# Fitting a minibinder to an NlpC/P60 domain-containing protein

The target, an NlpC/P60 domain-containing protein from the Terrabacteria group: MAQNRQADSKTRGAEKGRRLGRGLAATALSSAIVVSGLVAGQTRAAAEPDTVSEAKSELAAIEDQSHKLDAQYTTAQANLDKAEKSLKSAEKDLVSQRAKVASMRKTLSALAANDYQNGNISLSAQMVTSGDAGQFLSRLTTMQNVSDRTKSRFQSFQSEQARLQTLEKQAASDRTTIKASRDSQAVLLKKTKAKEADAKKVLASLTAQEQQKLAREQAAAAQSRANAASQNSRSEVRSDTSASSTSSSSSSSSSSTSASGRAATAIAFAKSKIGGPYVYGGTGPTGYDCSGLMQAAWAAAGVSLPRTSQEQFGAGTSVSTSNLQPGDLVFYYSGPSHVGMYIGGGQIVHAANPSAGIKISSVGEMPITGARHVG

The starting 72-residue minibinder: MEELLAELRRLAGQPVDENRDEPQIQFNMIVAALGEDDAEEFSPEQERAFDEAEDIFNAFFDRLFEYRRRAQ

Here is the predicted structure of the unmutated complex.
């Protein structure tokens, strides 16, 4: 797996004043870090084939778990964004609804005071003022001499007060959701860092020769999956394969009238972001997570995708992974927890991880779960 | 923590629909609660609780995916 462009000097990744919001940056770790004094507490007797095989299995599990954590971060971000939008709407409605209820209370109090001055209501009913205004108004509804007009206005007041209480409950629920989602994201980042540390420990437990054998085995597995993905190429929908695989990049939005034109536009967008950062929960314009890049790329082609890789796996139509077309979304791991865009030639473009950023990788680099045609 | 996990089981066990926010919000509440002590690493009990919450939520995700497959 040689898609790595990590820089050891890029720790914490928060050195730019970017939109991280919490000052957290994905920790960028070198894939080649060797810790010579740190033999894992499991001092295996160097049965070399067994050692590399176990490291390969451990790293695959760590990578799978890391992508699941990243997907959960993205889902928490989606919940956060939805709750923030809902709260903003509820706060706007609360301003007007509070004013409406206050005005209606003032009107009813004036009507009740007028009835009181005319001898319709006992003086002893005028009690504690600020805290008991609602009780005073409630007692008005039990009096048989109150006009139908006053009763009707009280019923409207009760209805609008119930609506105010509903809006206040909604706002409180939205604030709870926002806090839980933000706090969850902080924990998920800590767990992601722990997984990165676990992967470094596994790599550090290997000799240089074992690491090289591991890299060759990972590359061979990636090539095998890529070969299987291109095994049964179909030519039924290749109206312009040479154009879609070459640069027609400058005004791809004007060429998105056909399915191949929309795919070319989405691919050009995603390729224009290569070298850019992976950002947890990122939807652009400068940094993306895996599903955020797919969403933005296809939005540039006029196709709306849902926010998360799991939701994107339900979008469009299912495609055999042996019959991928440029622009198809390719999904990885269970969940699925990762997504990239097929660009032809056995390759995808994706926001890989914080260390690697947005890059081209083999379609077979990770265990394929499925593919979707969305364009 | 046990109460939070029991609530996640209840929400995740309800009939699946297109709105999956409640199980995810409950999962977020569990994860947030596990992080309240600001420790650098989870204790073994915190790790078990996280793993259980993740298993319950992933099982819900599988049901949601199957529901969406039938709806396509």
């Amino acid at each position: 797996m040689a898609q790595n462009r990590q820089a050891d000097s890029k720790t914490r990744g928060a050195e730019k004043g970017r939109r991280l919001g919490r000052g957290l940056a994905a920790t960028a770790l070198s894939s080649a870090i060797v810790v010579s004094g740190l033999v894992a507490g499991q001092t295996r007797a160097a049965a070399e084939p067994d050692t590399v095989s176990e490291a390969k299995s451990e790293l695959a599990a760590i990578e799978d778990q890391s992508h699941k954590l990243d997907a959960q971060y993205t889902t928490a971000q989606a919940n956060l964004d939805k709750a923030e939008k809902s709260l903003k709407s509820a706060e706007k409605d609360l301003v007007s609804q509070r004013a409406k209820v206050a005005s209606m209370r003032k009107t009813l109090s004036a009507l009740a005071a007028n009835d009181y001055q005319n001898g319709n209501i006992s003086l002893s009913a005028q009690m504690v003022t600020s805290g008991d205004a609602g009780q005073f108004l409630s007692r008005l509804t039990t009096m048989q001499n109150v006009s139908d007009r006053t009763k009707s206005r009280f019923q409207s007041f009760q209805s609008e007060q119930a609506r105010l209480q509903t809006l206040e409950k909604q706002a409180a629920s939205d604030r709870t959701t926002i806090k839980a989602s933000r706090d969850s994201q902080a924990v998920l980042l800590k767990k992601t860092k722990a997984k990165e540390a676990d992967a470094k420990k596994v790599l550090a437990s290997l000799t240089a020769q074992e690491q090289q054998k591991l890299a060759r085995e990972q590359a061979a597995a990636a090539q095998s999956r890529a070969n299987a993905a291109s095994q049964n190429s179909r030519s039924e929908v290749r109206s312009d394969t040479s154009a879609s695989s070459t640069s027609s990049s400058s005004s791809s939005s004007s060429s998105s009238t056909s399915a191949s034109g929309r795919a070319a536009t989405a691919i050009a967008f995603a390729k224009s972001k290569i070298g850019g950062p992976y950002v947890y929960g990122g939807t652009g314009p400068t940094g993306y997570d895996c599903s955020g890049l797919m969403q933005a790329a296809w939005a540039a082609a006029g196709v709306s995708l849902p926010r998360t890789s799991q939701e994107q796996f339900g979008a469009g139509t299912s495609v055999s992974t042996s019959n991928l077309q440029p622009g198809d979304l390719v999904f990885y791991y269970s969940g699925p927890s990762h997504v990239g865009m097929y660009i032809g030639g056995g390759q995808i473009v994706h926001a890989a991880n914080p260390s690697a950023g947005i890059k081209i990788s083999s379609v077979g680099e990770m265990p394929i779960t499925g593919a979707r045609h969305v364009g | 923590m046990e109460e939070l996990l029991a609530e996640l089981r209840r929400l995740a066990g309800q009939p699946v629909d297109e709105n999956r926010d409640e199980p995810q919000i409950q999962f977020n509440m569990i994860v947030a609660a596990l992080g309240e002590d600001d420790a650098e690493e989870f204790s073994p009990e915190q790790e078990r609780a996280f793993d259980e919450a993740e298993d319950i939520f992933n099982a819900f995700f599988d049901r949601l995916f199957e529901y969406r497959r039938r709806a396509q």

The binder's second and third helices lie against helical stretches of the target at K68–K82 and T177–K191, and reach a further patch around Q310–S337. All structures and binding outcomes here are computed, not measured. Replacements always refer to the binder, and each mutant is compared with the baseline, the best design so far.

## 1. R20→I/N28→F

R20 forms a salt bridge with target E311, while N28 sits against target A180, S181 and S184, hydrogen-bonding to S181. The prediction is a large loss of affinity. No reliable pose emerges. Both replacements remove polar bonds, but their effects cannot be separated.

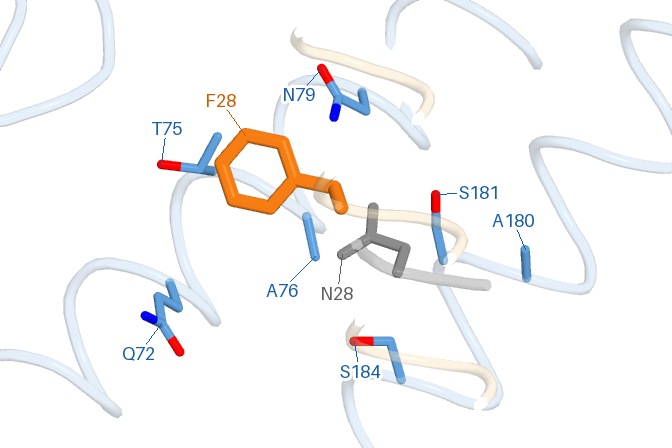
N28→F overlaid on the baseline pose near target A180, S181 and S184, with the old side chain gray, the new one orange and the target blue. In every panel, a dashed line is a polar contact in that particular model; a bond that most other predictions lack is treated as absent in the text.

## 2. D21→Q/N28→F/F42→L

N28 changes again, along with D21, which pairs with target K82, and F42, a loop residue resting on target V187 and K191. In simulation, this mutant binds far less favorably than the baseline. Its placement is too uncertain to reveal a cause.

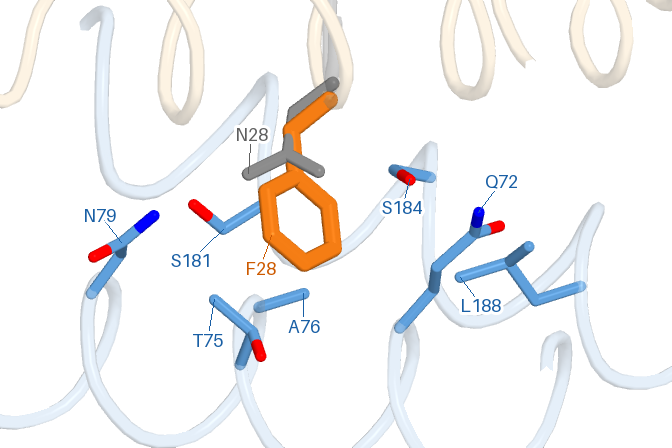
N28→F overlaid on the baseline pose near target N79, S181 and S184.

## 3. N28→L/F57→W/N58→F

Besides N28, this changes two third-helix residues: F57 has no steady contact, and N58 only grazes target Q72. Computationally, the mutant compares favorably with the baseline and replaces it.

L28 packs against target A76, N79, S181 and S184, W57 reaches target T75, and F58 meets target K68 and G335. Binder Q24 also gains a hydrogen bond to target N79. More buried nonpolar surface probably helps, though no single replacement can claim the credit.

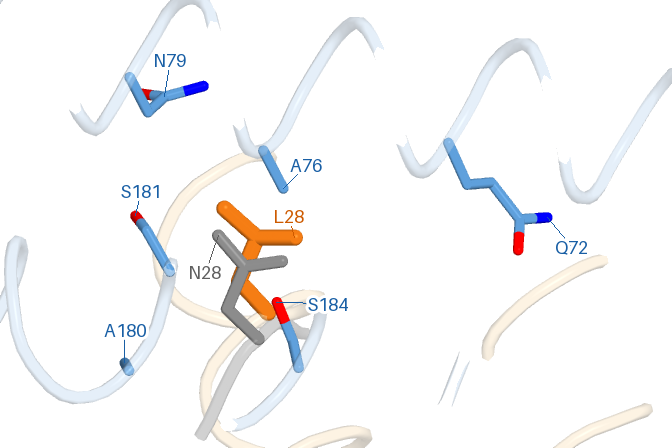
N28→L among target A76, N79, S181 and S184.

## 4. V16→T

V16 lies in a loop, with no steady target contact. With threonine there, the predicted hold tightens, and this becomes the baseline. T16 makes no steady contact either. Binder F58 now touches target Q72, but the contacts do not explain how the distant replacement helps.

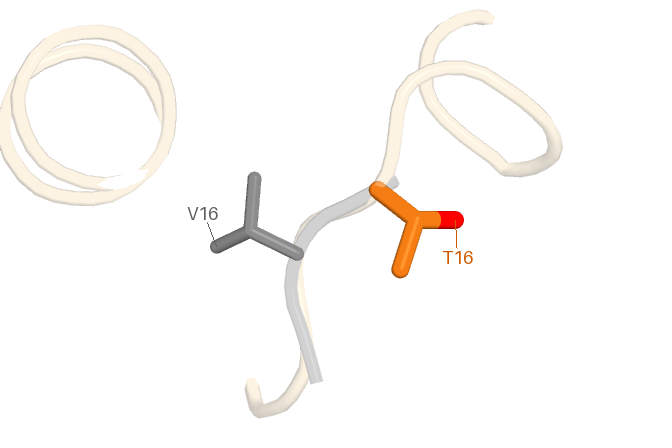
V16→T, with no target residue close enough to draw.

## 5. Q24→T

Q24, on the second helix, packs against target T75 and hydrogen-bonds to target N79. With threonine in place, the modeled binder falls far behind the baseline. T24 hardly reaches either partner, suggesting that a short polar side chain cannot span this gap.

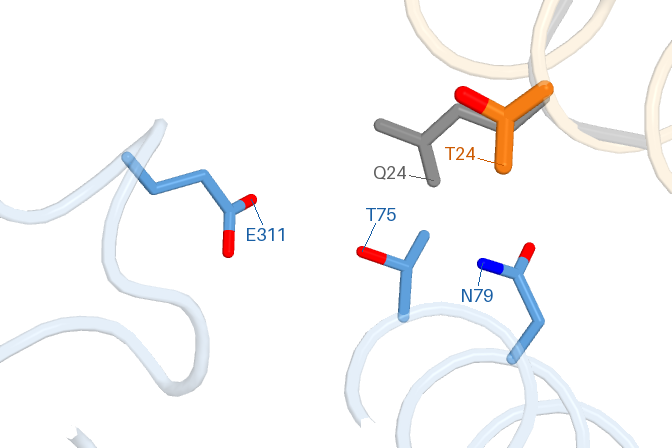
Q24→T beside target T75 and N79.

## 6. L28→F/E54→D

L28 touches target A76, N79 and S184; E54 leans on target K68 and Q72, hydrogen-bonding to the latter. The pair is predicted to be inconsequential, so the baseline stays.

F28 adds target T75 and A180, while the shorter D54 keeps the hydrogen bond but loses the packing. Phenylalanine therefore can fit at 28, and its presence alone need not explain mutants 1 and 2.

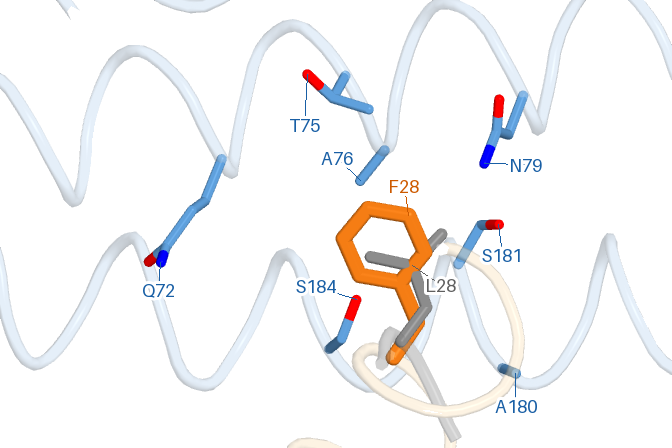
L28→F among target T75, A76, N79, A180 and S184.

## 7. D21→N/F58→L

D21 holds its salt bridge to target K82, and F58 spans target K68, Q72 and G335. Predicted affinity drops sharply. Neutral N21 scarcely meets K82, and L58 retains only K68. Shrinking contact at both places plausibly accounts for the loss.

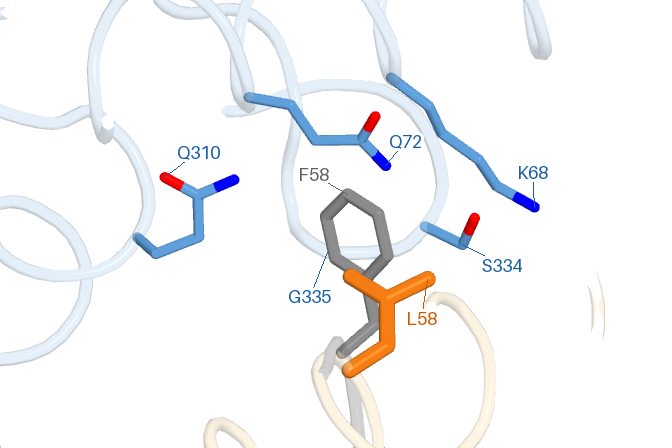
F58→L near target K68, Q72 and G335.

## 8. L28→F/F50→K/W57→Q

L28 changes alongside F50, which nestles against target L69, L188 and K191, and W57, which covers target T75. The simulated mutant binds much less favorably, with no dependable pose. Since F28 was tolerated earlier, suspicion falls on the lost aromatics, especially with K50 bringing positive charge toward two leucines and a lysine.

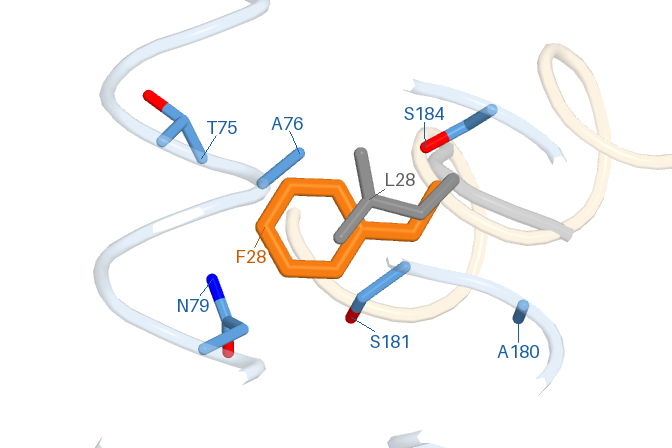
L28→F overlaid on the baseline pose near target A76, N79 and S184.

## 9. F50→M/F65→L

F50 occupies its leucine-lined patch, and F65, farther along the third helix, touches target F313 and G314. Computationally, the mutant compares very poorly with the baseline and finds no convincing pose. Both new residues are hydrophobic, so shape may matter at one or both positions.

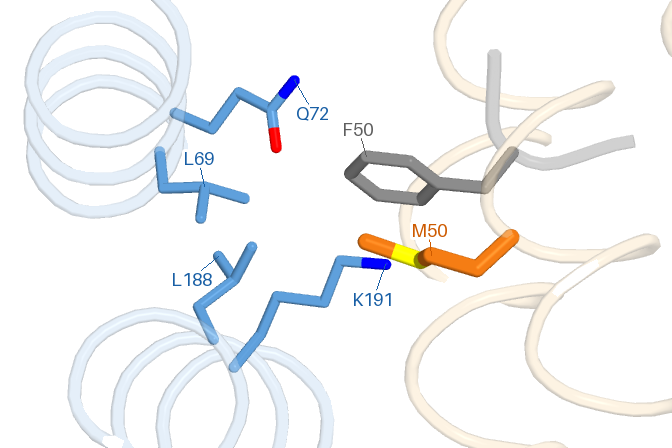
F50→M near target L69, L188 and K191.

## 10. L28→Y/F50→Y/F58→L

L28 faces target A76, N79 and S184; F50, target L69, L188 and K191; and F58, target K68, Q72 and G335. The predicted hold loosens greatly.

Y28 hydrogen-bonds to the backbone of target A76 and Y50 to target Q72, but Y50 leaves both leucines and L58 only brushes K68. Binder Q24 and W57 also lose target T75. The new hydrogen bonds apparently cannot repay the lost packing.

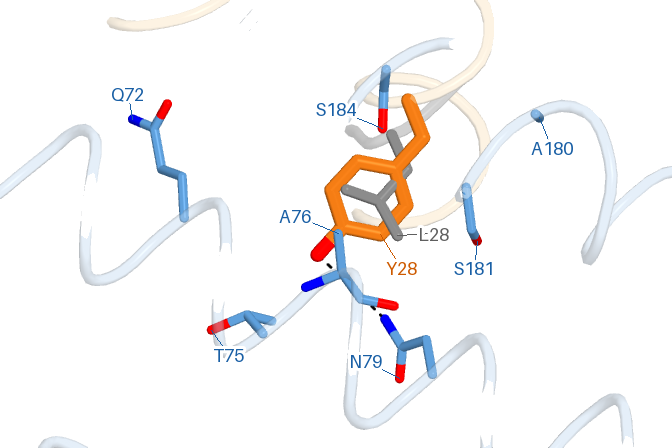
L28→Y near target T75, A76, A180 and S184.

## 11. D21→Q/P23→L

D21 pairs with target K82, while P23, in the second helix, has no steady target contact. The modeled mutant outperforms the baseline and is carried forward.

Q21 both hydrogen-bonds to and packs against K82, and L23 stays off the target. Binder F58 and D62 gain target S334, and binder F61 gains target G335. Glutamine's reach may help, as may a steadier helix without proline.

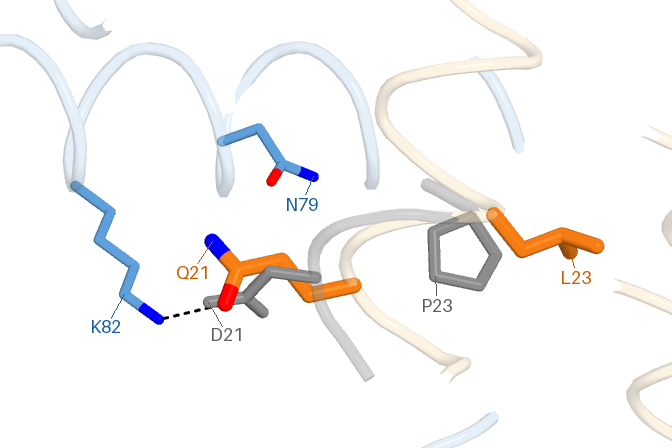
D21→Q and P23→L, with target N79 and K82.

## 12. A32→D/F50→I/D62→E

A32 lies against target A180 and D183, F50 against target L69, L188 and K191, and D62 hydrogen-bonds to target S334 and the G335 backbone. The combination is predicted to be strongly detrimental and yields no trustworthy pose. Repulsion between D32 and D183 is one possible cause, and losing the ring at 50 is another.

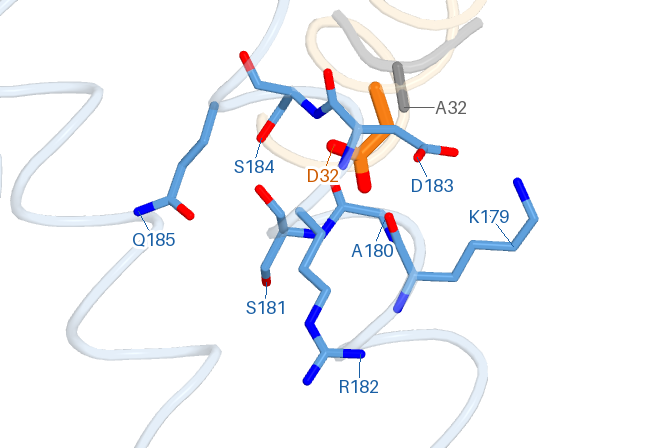
A32→D overlaid on the baseline pose near target A180 and D183.

## 13. R68→L

Binder R68, late in the third helix, just skims target G314. No change in affinity is predicted, and the baseline stands. L68 makes no steady contact, consistent with a peripheral position.

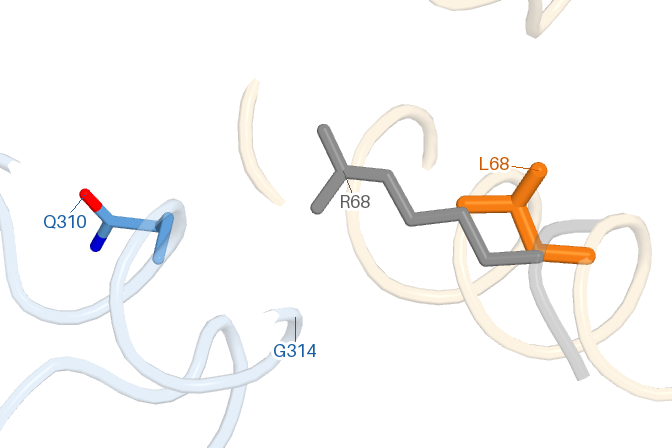
R68→L near target Q310 and G314.

## 14. Q24→L/F58→H

Q24 now touches only target T75, while F58 spreads over target K68, Q72, S334, G335 and S337. In simulation, binding is far less favorable.

L24 keeps T75. H58 keeps K68 and hydrogen-bonds to the S334 backbone, while binder Q21 switches its hydrogen bond from target K82 to N79. Losing glutamine at 24 may matter, as in mutant 5, but F58→H could contribute.

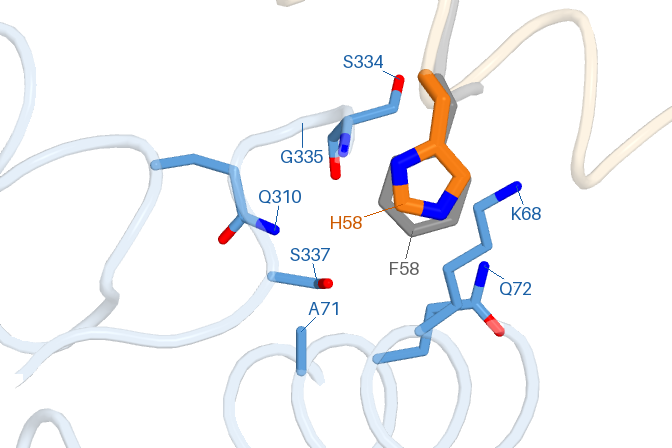
F58→H near target K68, Q72 and S334.

## 15. A39→V/F58→W/F65→L

Loop residue A39 hydrogen-bonds through its backbone to target K190, F58 bridges target K68 and the S334 loop, and F65 touches target Q310 and F313. Computed binding is comparable to the baseline, which is retained.

V39 preserves the backbone bond, W58 adds target A71, and L65 trades Q310 for target P336. Some packing disappears elsewhere, perhaps offsetting the gains. Tolerance of L65 here points toward F50→M as the problem in mutant 9.

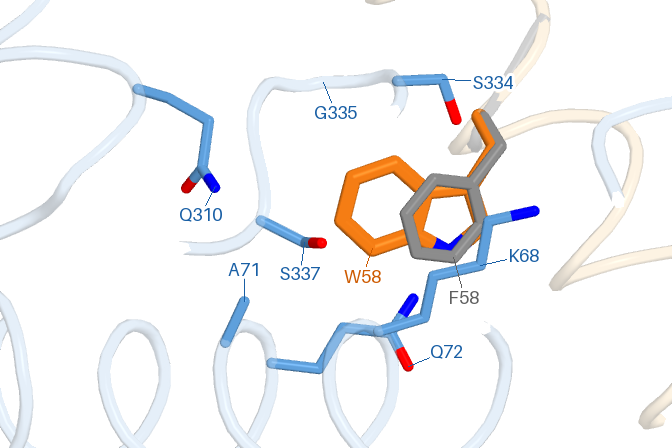
F58→W near target K68, A71 and S334, with the old binder overlaid on the new pose.

## 16. A32→S/F58→Q

A32 adjoins target A180 and D183, and F58 stretches from target K68 and Q72 to S337. The predicted hold is essentially unchanged, so neither replacement is kept.

S32 adds a hydrogen bond to D183. Q58 gives up broad packing but hydrogen-bonds to both the side chain and backbone of target S334. Well-placed polar bonds may compensate for the missing ring.

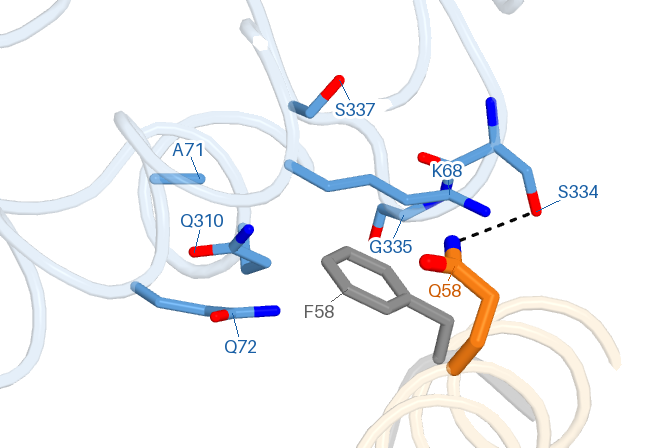
F58→Q near target K68, Q72 and S334.

## What this target wants from a binder

The best design is mutant 11, predicted to bind far better than the start, with a confidently modeled interface. It carries V16→T/D21→Q/P23→L/N28→L/F57→W/N58→F.

Its sequence: MEELLAELRRLAGQPTDENRQELQIQFLMIVAALGEDDAEEFSPEQERAFDEAEDIWFAFFDRLFEYRRRAQ

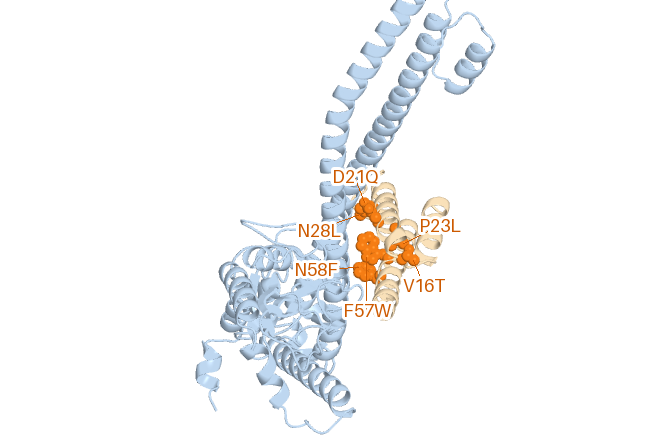
The final complex, with the target pale blue, the binder pale orange and side chains that differ from the start as orange spheres.

The predictions favor a hydrophobic center: leucine at binder position 28, with phenylalanine tolerated, tryptophan at 57 over target T75, and phenylalanine at 50 against target L69 and L188. Every mutant replacing F50 suffers a large predicted loss, though each carries other changes. Binder V31 and F42 extend the packing onto target V187.

At binder 58, they favor a ring that reaches from target K68 to the S334 loop, or a glutamine that bonds to that loop. Leucine and histidine appear there only in much weaker modeled designs.

Around this center, the models favor glutamine at binder 21 and 24, facing target K82 and T75, and a small, uncharged residue at 32. The final complex also pairs binder R20, D38 and E47 with target E311, K190 and K191, respectively, while binder D62 bonds to the S334 loop. Away from the interface, T16 is preferred to valine.

The predictions argue against shortening Q24, placing like charges together, or giving up the packing of F50 for a hydrogen bond.